# Minibinder mutants against the SCP2 sterol-binding domain-containing protein

The target was the SCP2 sterol-binding domain-containing protein from Spirosoma spitsbergense.

Target sequence: MKTKHTVSQAIEHLQSKLSFQTMNQIQTIFGFHFKDINEDYTLDAQNENGRGWLKGSPAMNQLNATIQVTLTSEDFAKLVFGELNPMAGMATGRMWLKGDFKQALKLDRLLKG

Starting binder sequence: MSDEEQLRALREMLARRGEGRLPLRVDGEEAEVLSLRIREYDPTEVRARVRFRGREFTVTVLMEGTKPVTPEEVFALLKEMIRYLREKVDAEER

A model of the two together, with the target as the first chain:
């Protein structure tokens, strides 16, 4: 019995936890594509001056992402609220990653804040 | 065994094309990598057979990589695989 979360709720949650320390630990730009709703978001965590979560693809925000993540909006919410482990998502094909492997390992830090 | 010692052991295992056994300690808990296979390029595949809490698991990660993985990256991934196995086994016991 769990409350269904929207992408907006999930991103608000992550944005509320996003700190300069976390951005400095990440130091990259993520693209997210939600294949079930055909929407894109960008996390600009390249440095302390990063803009945080942005609506739209990295290209639409004039940013170059080093890692692209594709999954459903529902699975994204599950990741954010601890109902889906990132490793499980990768191992079962629920989450597809493209890009620099080093940067992909930083996804867990993003989710933990 | 320190992270530095474990990373050195991983480098030796990789030099022997994944042969040997690699004891790891993650968040205070022991695991053992029994075999390790890495295939680079289109997609990058890291497959590990791991003994954890008396059971054997195989964890495979695939992604579209743009660069070869380094031993340090493999080490970090193995630790995440073990954390995943811990969560999986803990959930099964509930």
């Amino acid at each position: 019995m769990k409350t269904k979360h929207t992408v907006s709720q999930a991103i608000e949650h992550l944005q509320s936890k996003l700190s300069f320390q976390t951005m400095n630990q990440i130091q990259t730009i993520f693209g997210f594509h939600f294949k079930d709703i055909n929407e894109d978001y960008t996390l600009d965590a390249q440095n302390e001056n990063g803009r945080g979560w942005l609506k739209g693809s990295p290209a639409m925000n004039q940013l170059n992402a080093t890692i692209q993540v594709t999954l459903t909006s529902e699975d994204f919410a599950k990741l954010v609220f601890g109902e889906l482990n990132p490793m499980a998502g990768m191992a079962t094909g629920r989450m597809w990653l493209k890009g620099d492997f080093k940067q992909a390992l930083k996804l867990d830090r993003l989710l933990k804040g | 065994m320190s992270d530095e010692e474990q990373l050195r052991a991983l480098r030796e295992m990789l030099a022997r094309r994944g042969e040997g056994r690699l004891p790891l300690r993650v968040d205070g808990e022991e695991a053992e990598v029994l075999s390790l296979r890495i295939r680079e390029y289109d997609p990058t595949e890291v497959r590990a057979r791991v003994r954890f809490r008396g059971r054997e698991f195989t964890v495979t990660v695939l992604m579209e990589g743009t660069k070869p993985v380094t031993p340090e990256e493999v080490f970090a991934l193995l630790k995440e695989m073990i954390r995943y196995l811990r969560e999986k086994v803990d959930a099964e016991e509930r």

Every structure and binding outcome below was predicted by modelling, and none was measured.

## Mutant 1: Met63Trp

Met63, on the binder's fourth strand, lay against target Leu97, Gly99, Phe101 and Ala104. Given Met63Trp, the mutant was expected to surpass the starting design in binding, and it became the parent sequence. Trp63 kept target Leu97 and Phe101, although binder Thr66 lost its backbone hydrogen bond to target Gly99, and binder Val69 and Glu73 came away from Phe101. The broad indole may have covered this hydrophobic patch well enough to offset those losses.

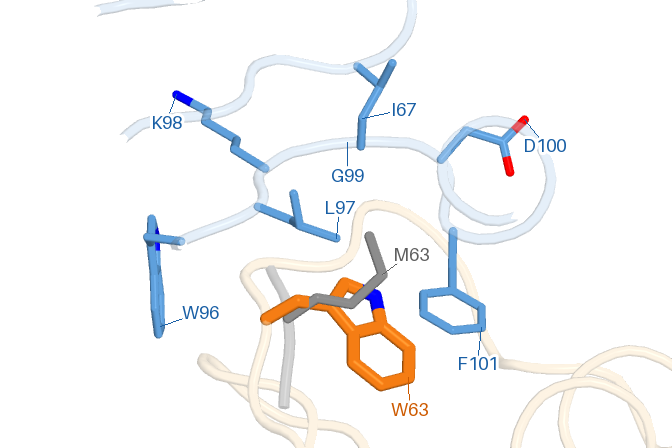
Met63Trp near target Leu97, Gly99 and Phe101, with the old side chain in gray, the new one in orange and target residues in blue. Dashes in these pictures mark polar contacts in a single prediction; a bond that most other predictions lack is treated as absent in the text.

## Mutant 2: Gly65Leu

Binder Gly65, further along the same strand, only grazed target Gly99. With Gly65Leu, the binder's predicted hold on the target loosened, and the mutation was dropped. The leucine merely brushed target Gly99 and Phe101, so it may have cost the backbone freedom of glycine while adding little packing in this background.

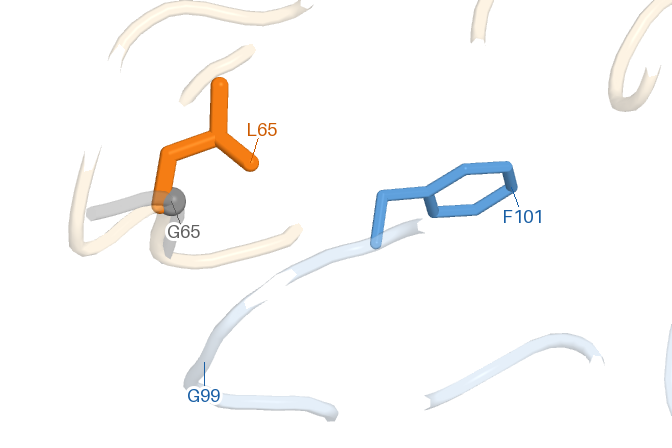
Gly65Leu beside target Gly99 and Phe101.

## Mutant 3: Lys67Arg and Glu80Arg

Binder Lys67, in a loop, formed a salt bridge with target Asp100, while Glu80, on the binder's second helix, just reached target Met87. Both became arginine. In a word, the prediction was better, and the pair entered the parent sequence.

Arg67 kept the existing bridge. Arg80 lay along target Met87 and Leu105, hydrogen-bonded to the Leu105 backbone and paired with Asp108. In the starting design Glu80 had sat near that aspartate, so reversing the charge plausibly turned repulsion into attraction.

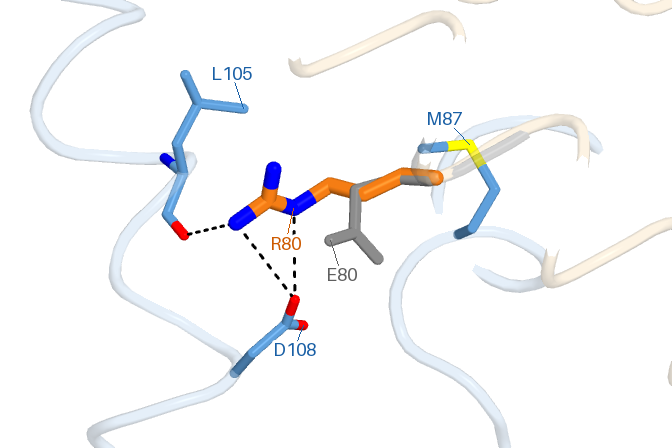
Glu80Arg with target Met87, Leu105 and Asp108.

## Mutant 4: Trp63Met

Binder Trp63, resting on target Leu97 and Phe101, was returned to methionine. The mutant was predicted to bind far less avidly than the parent sequence and was set aside. No reliable binding arrangement emerged. Reduced hydrophobic coverage may have contributed, but methionine had formed an interface in the starting design, so the size of the drop was unexplained.

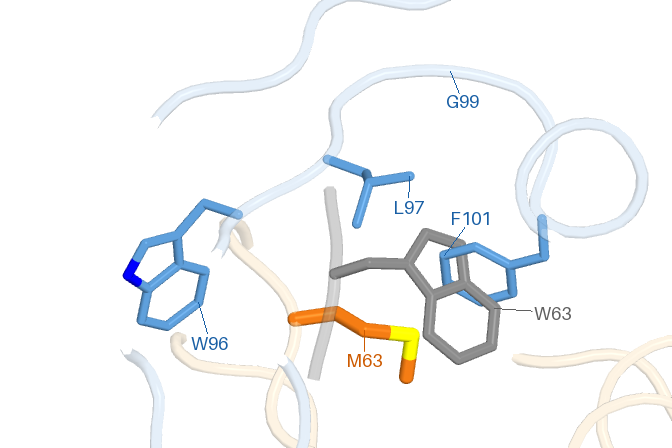
Trp63Met with target Trp96, Leu97, Gly99 and Phe101.

## Mutant 5: Gly65Leu

Binder Gly65, still at the edge of target Gly99, was replaced again, now with both arginines present. Given Gly65Leu, binding was expected to fall far short of the parent sequence, which was retained. Leu65 and binder Glu73 both settled against target Phe101, but binder Leu62 left target Trp96 and binder Ala76 left target Leu105. Accommodating the leucine may have shifted the binder at the expense of other packing.

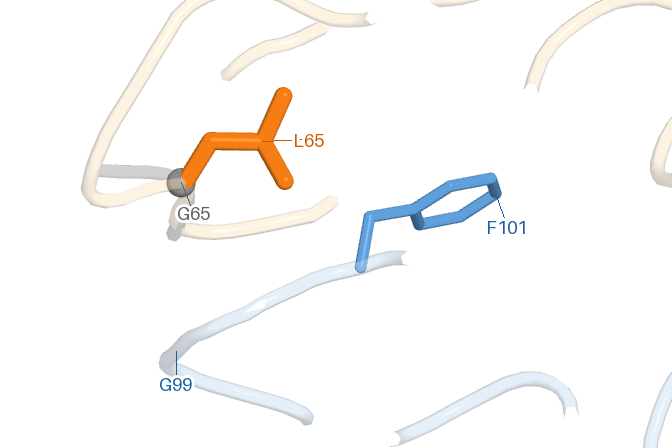
Gly65Leu next to target Gly99 and Phe101.

## Mutant 6: Thr66Val and Leu77Arg

Binder loop residue Thr66 touched target Gly99, and Leu77, on the second helix, sat against target Met87 and Phe101. With Thr66Val and Leu77Arg, the modelled hold loosened greatly, and neither mutation was kept. The binder could not be placed with confidence. A charge pushed into a hydrophobic patch was a plausible cause, though neither mutation was tested alone.

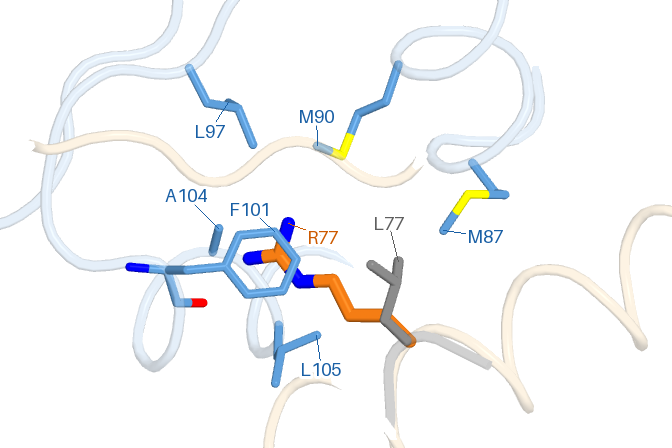
Leu77Arg, laid onto the earlier design's pose, among target Met87, Met90, Phe101 and Leu105.

## Mutant 7: Thr60Trp

Thr60, on the binder's fourth strand, made only slight contact with target Ala91. The computed verdict on Thr60Trp was, in short, far worse, and threonine stayed. The model gave no dependable complex, perhaps because the bulky ring did not fit at this edge of the interface.

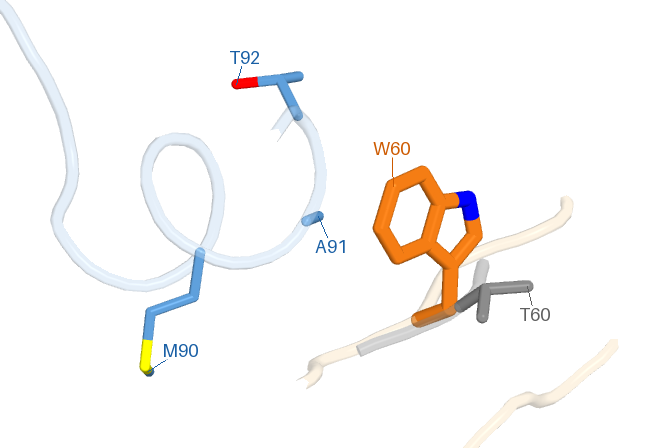
Thr60Trp near target Met90, Ala91 and Thr92.

## Mutant 8: Trp63Phe

Binder Trp63, in contact with target Leu97 and Phe101, was exchanged for the smaller aromatic phenylalanine. This mutant was predicted to bind much less avidly than the parent sequence and was discarded. Its position on the target was uncertain, suggesting that an aromatic ring alone could not stand in for tryptophan's size and shape in this background.

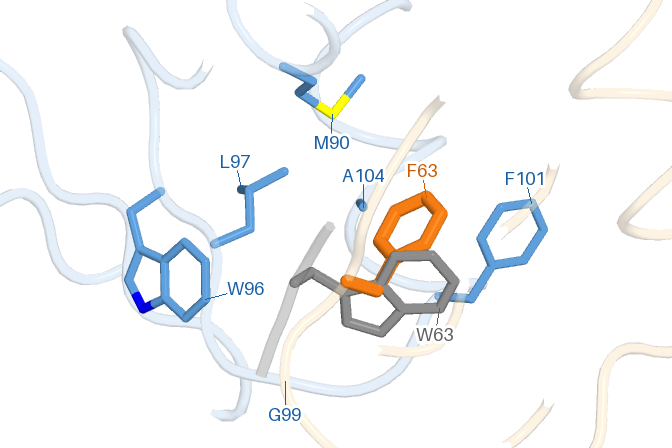
Trp63Phe among target Met90, Leu97, Phe101 and Ala104.

## Mutant 9: Thr66Ser

Binder Thr66 leaned on target Gly99. Given Thr66Ser, the mutant was expected to roughly equal the parent sequence in binding, and threonine was retained. Serine made the same contact, so threonine's extra methyl group appeared to contribute little.

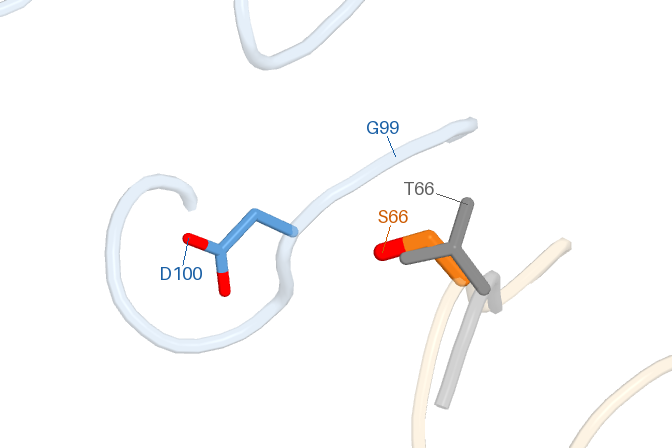
Thr66Ser beside target Gly99 and Asp100.

## Mutant 10: Arg67Asp, Leu77Tyr and Met81Ile

Binder Arg67 paired with target Asp100, Leu77 touched target Met87 and Phe101, and Met81, a helical turn away, skimmed Met87. With Arg67Asp, Leu77Tyr and Met81Ile, the predicted hold weakened sharply, and the parent sequence stood. No trustworthy complex was obtained. Asp67 could have repelled target Asp100, and tyrosine could have been too large or polar for the leucine site, but the effects were not separated.

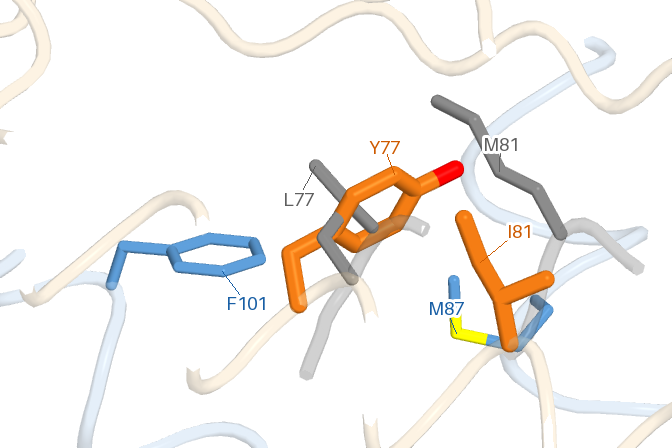
Leu77Tyr and Met81Ile with target Met87 and Phe101.

## Mutant 11: Thr60Leu

Binder Thr60, on the fringe of target Ala91, was changed to leucine. The prediction came down to one word, worse, and the mutation was not kept. Leu60 only brushed target Met90 and Ala91. As with tryptophan, a larger hydrophobic residue brought no benefit, and losing threonine's strand-favoring branched shape may have mattered in both cases.

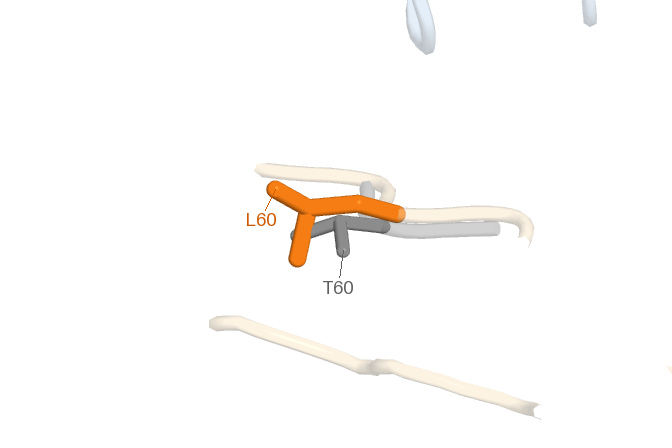
Thr60Leu, with no target residue close enough to be drawn.

## Mutant 12: Leu62Asn and Leu77Thr

Binder strand residue Leu62 lay against target Trp96, and Leu77 against target Met87 and Phe101. The mutant carrying Leu62Asn and Leu77Thr was expected to bind less avidly than the parent sequence and was dropped. Asn62 still met Trp96, but Thr77 scarcely reached its partners. Binder Val61, Trp63 and Met81 gained contact with target Ala91, Met90 and Met87, respectively. That apparently did not make up for trading the leucines for smaller polar residues.

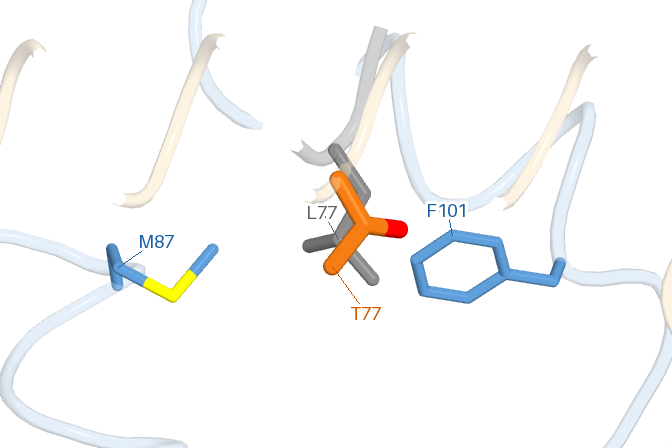
Leu77Thr facing target Met87 and Phe101.

## Mutant 13: Trp63Ala

Binder Trp63 covered target Leu97 and Phe101. Given Trp63Ala, the mutant was expected to fall far below the parent sequence in binding, and it was not carried forward. The model found no convincing placement. A lone methyl group was probably too short to reach across this hydrophobic patch.

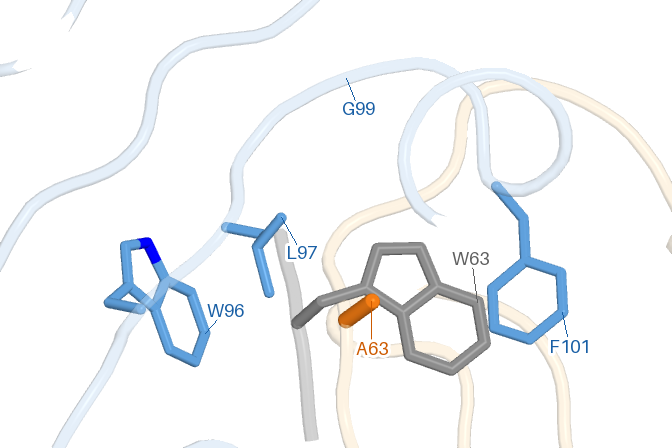
Trp63Ala with target Trp96, Leu97, Gly99 and Phe101.

## Mutant 14: Glu73Ala, Leu77Phe and Arg80Val

On the binder's second helix, Glu73 touched target Lys102 near the like-charged Asp100, Leu77 met target Met87 and Phe101, and Arg80 engaged target Met87, Leu105 and Asp108. With Glu73Ala, Leu77Phe and Arg80Val, the computed hold became far looser, and all three were rejected. The bound arrangement was unresolved. Valine could supply neither arginine's salt bridge nor its side-chain hydrogen bond, and phenylalanine may have crowded the site, but no single mutation could be blamed.

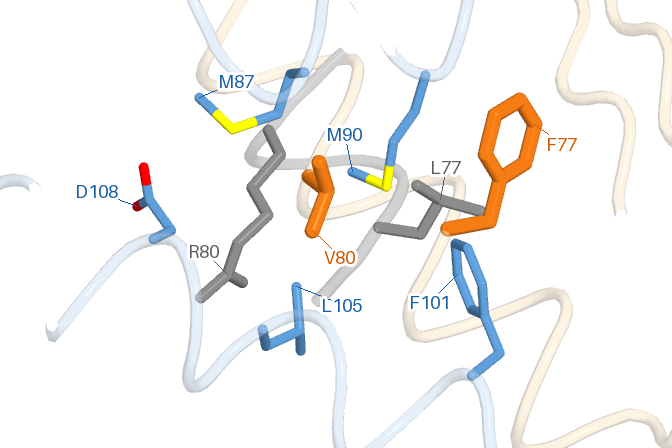
Arg80Val and Leu77Phe near target Met87, Phe101, Leu105 and Asp108.

## Mutant 15: Val59Ile

Binder strand residue Val59 lightly touched target Ala91. In a word, Val59Ile was predicted to be neutral, and valine stayed. Isoleucine remained just as peripheral. Binder Tyr84 gained contact with target Asn85 while binder Glu64 lost its salt bridge to target Lys98, changes that may have offset each other.

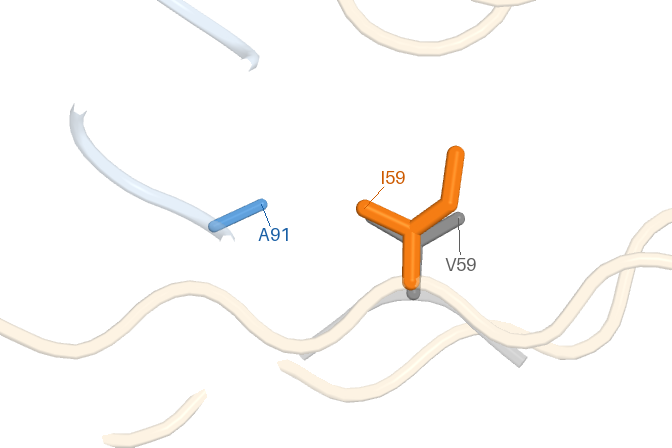
Val59Ile beside target Ala91.

## Mutant 16: Arg67Lys

Binder Arg67, paired with target Asp100, was returned to lysine. The mutant was predicted to bind about as well as the parent sequence, which kept arginine. Lysine preserved the salt bridge, and binder Met81 gained packing against target Met87. Either positive residue seemed to serve, which pointed to Glu80Arg as the main source of the gain in mutant 3.

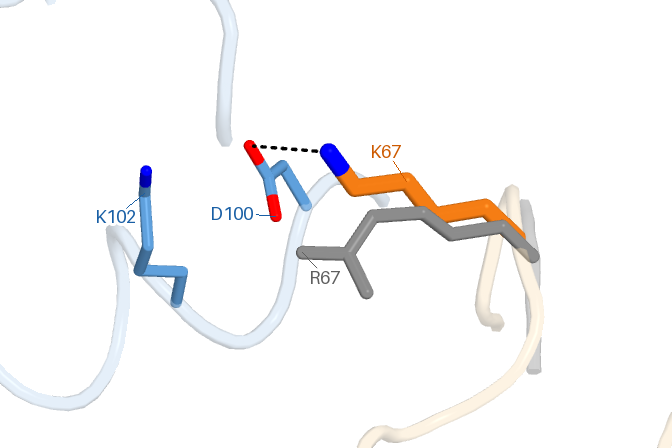
Arg67Lys near target Asp100 and Lys102.

## Mutant 17: Trp63Met, Gly65Leu and Val69Leu

Binder Trp63 rested on target Leu97 and Phe101, Gly65 grazed target Gly99, and loop residue Val69 had no consistent partner. Given Trp63Met, Gly65Leu and Val69Leu, the mutant was expected to surpass the parent sequence in binding, and it took over that role.

Met63 touched target Met90, Leu97 and Phe101, while binder Leu65, Leu69 and Glu73 also gathered on Phe101, with Glu73 leaving target Lys102. Binder Thr66 regained its backbone hydrogen bond to target Gly99, and binder Tyr84 reached target Ala91.

Trp63Met and Gly65Leu had each been strongly unfavorable alone in the same parent sequence, so their effects depended on their neighbors. Flexible methionine may have left room for the leucines, which in turn replaced the coverage tryptophan had provided. Val69Leu was not tested alone.

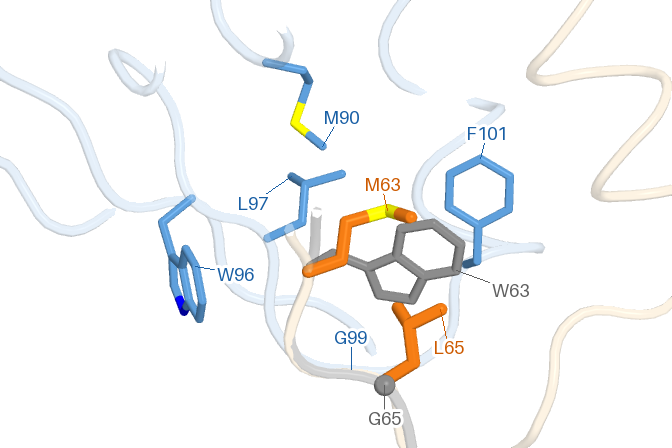
Trp63Met and Gly65Leu with target Met90, Leu97, Gly99 and Phe101.

## Mutant 18: Glu45Arg, Leu65Ser and Leu69Ile

Glu45, on the binder's third strand, made no lasting target contact, whereas Leu65 and Leu69 both lay against target Phe101. With Glu45Arg, Leu65Ser and Leu69Ile, the predicted hold loosened, and the parent sequence was kept. Arg45 found no steady partner and Ile69 stayed on Phe101, but Ser65 only skimmed target Gly99 and Phe101. Binder Met63 traded target Met90 for Gly99 and Ala104, binder Glu73 regained target Lys102, and binder Tyr84 lost target Ala91. Thinner packing around Phe101 was a plausible cause, although the mutations were not separated.

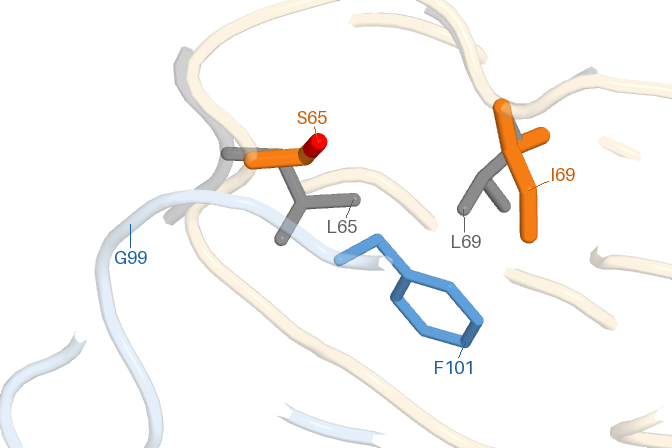
Leu65Ser and Leu69Ile beside target Gly99 and Phe101.

## Final sequence: Gly65Leu, Lys67Arg, Val69Leu and Glu80Arg

Mutant 17 was the best overall, with a confidently modelled interface and far better predicted binding than the starting design. Position 63 had returned to its original methionine.

Final binder sequence: MSDEEQLRALREMLARRGEGRLPLRVDGEEAEVLSLRIREYDPTEVRARVRFRGREFTVTVLMELTRPLTPEEVFALLKRMIRYLREKVDAEER

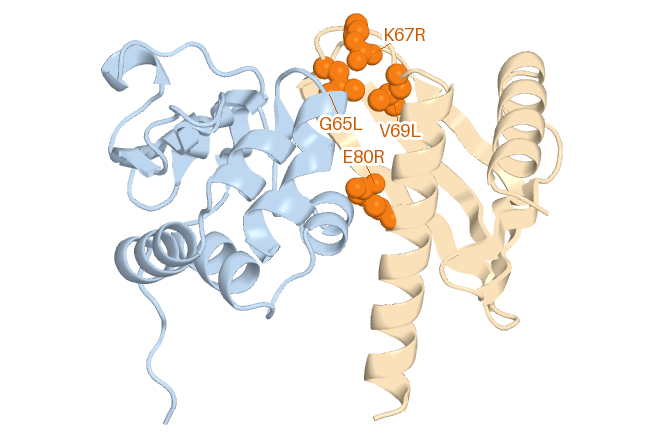
The whole final complex, with the target in pale blue, the binder in pale orange and side chains that differ from the start as orange spheres.

## What the predictions favored

The predictions favored a hydrophobic cluster around target Phe101, built from binder Met63, Leu65, Leu69 and Leu77 and extending to target Met87, Met90 and Leu97. These side chains were best chosen together. With Gly65 and Val69 present, tryptophan was preferred at position 63, but methionine with both leucines did better still. Alongside the cluster, binder Glu64 and Thr66 made backbone hydrogen bonds to the target's Leu97 to Gly99 segment, binder Pro43 and Leu62 covered target Trp96, and binder Tyr84 lay over target Met87, Ala88 and Ala91.

The target's aspartates favored positive partners: arginine at binder position 80 for Asp108, and either lysine or arginine at 67 for Asp100. The predictions argued against large hydrophobic residues at binder position 60, alanine or phenylalanine in place of Trp63, and Leu65 added alone beside Trp63. Every mutant that replaced Leu77 or removed the positive charge at 67 or 80 also fared worse, although each carried other mutations too.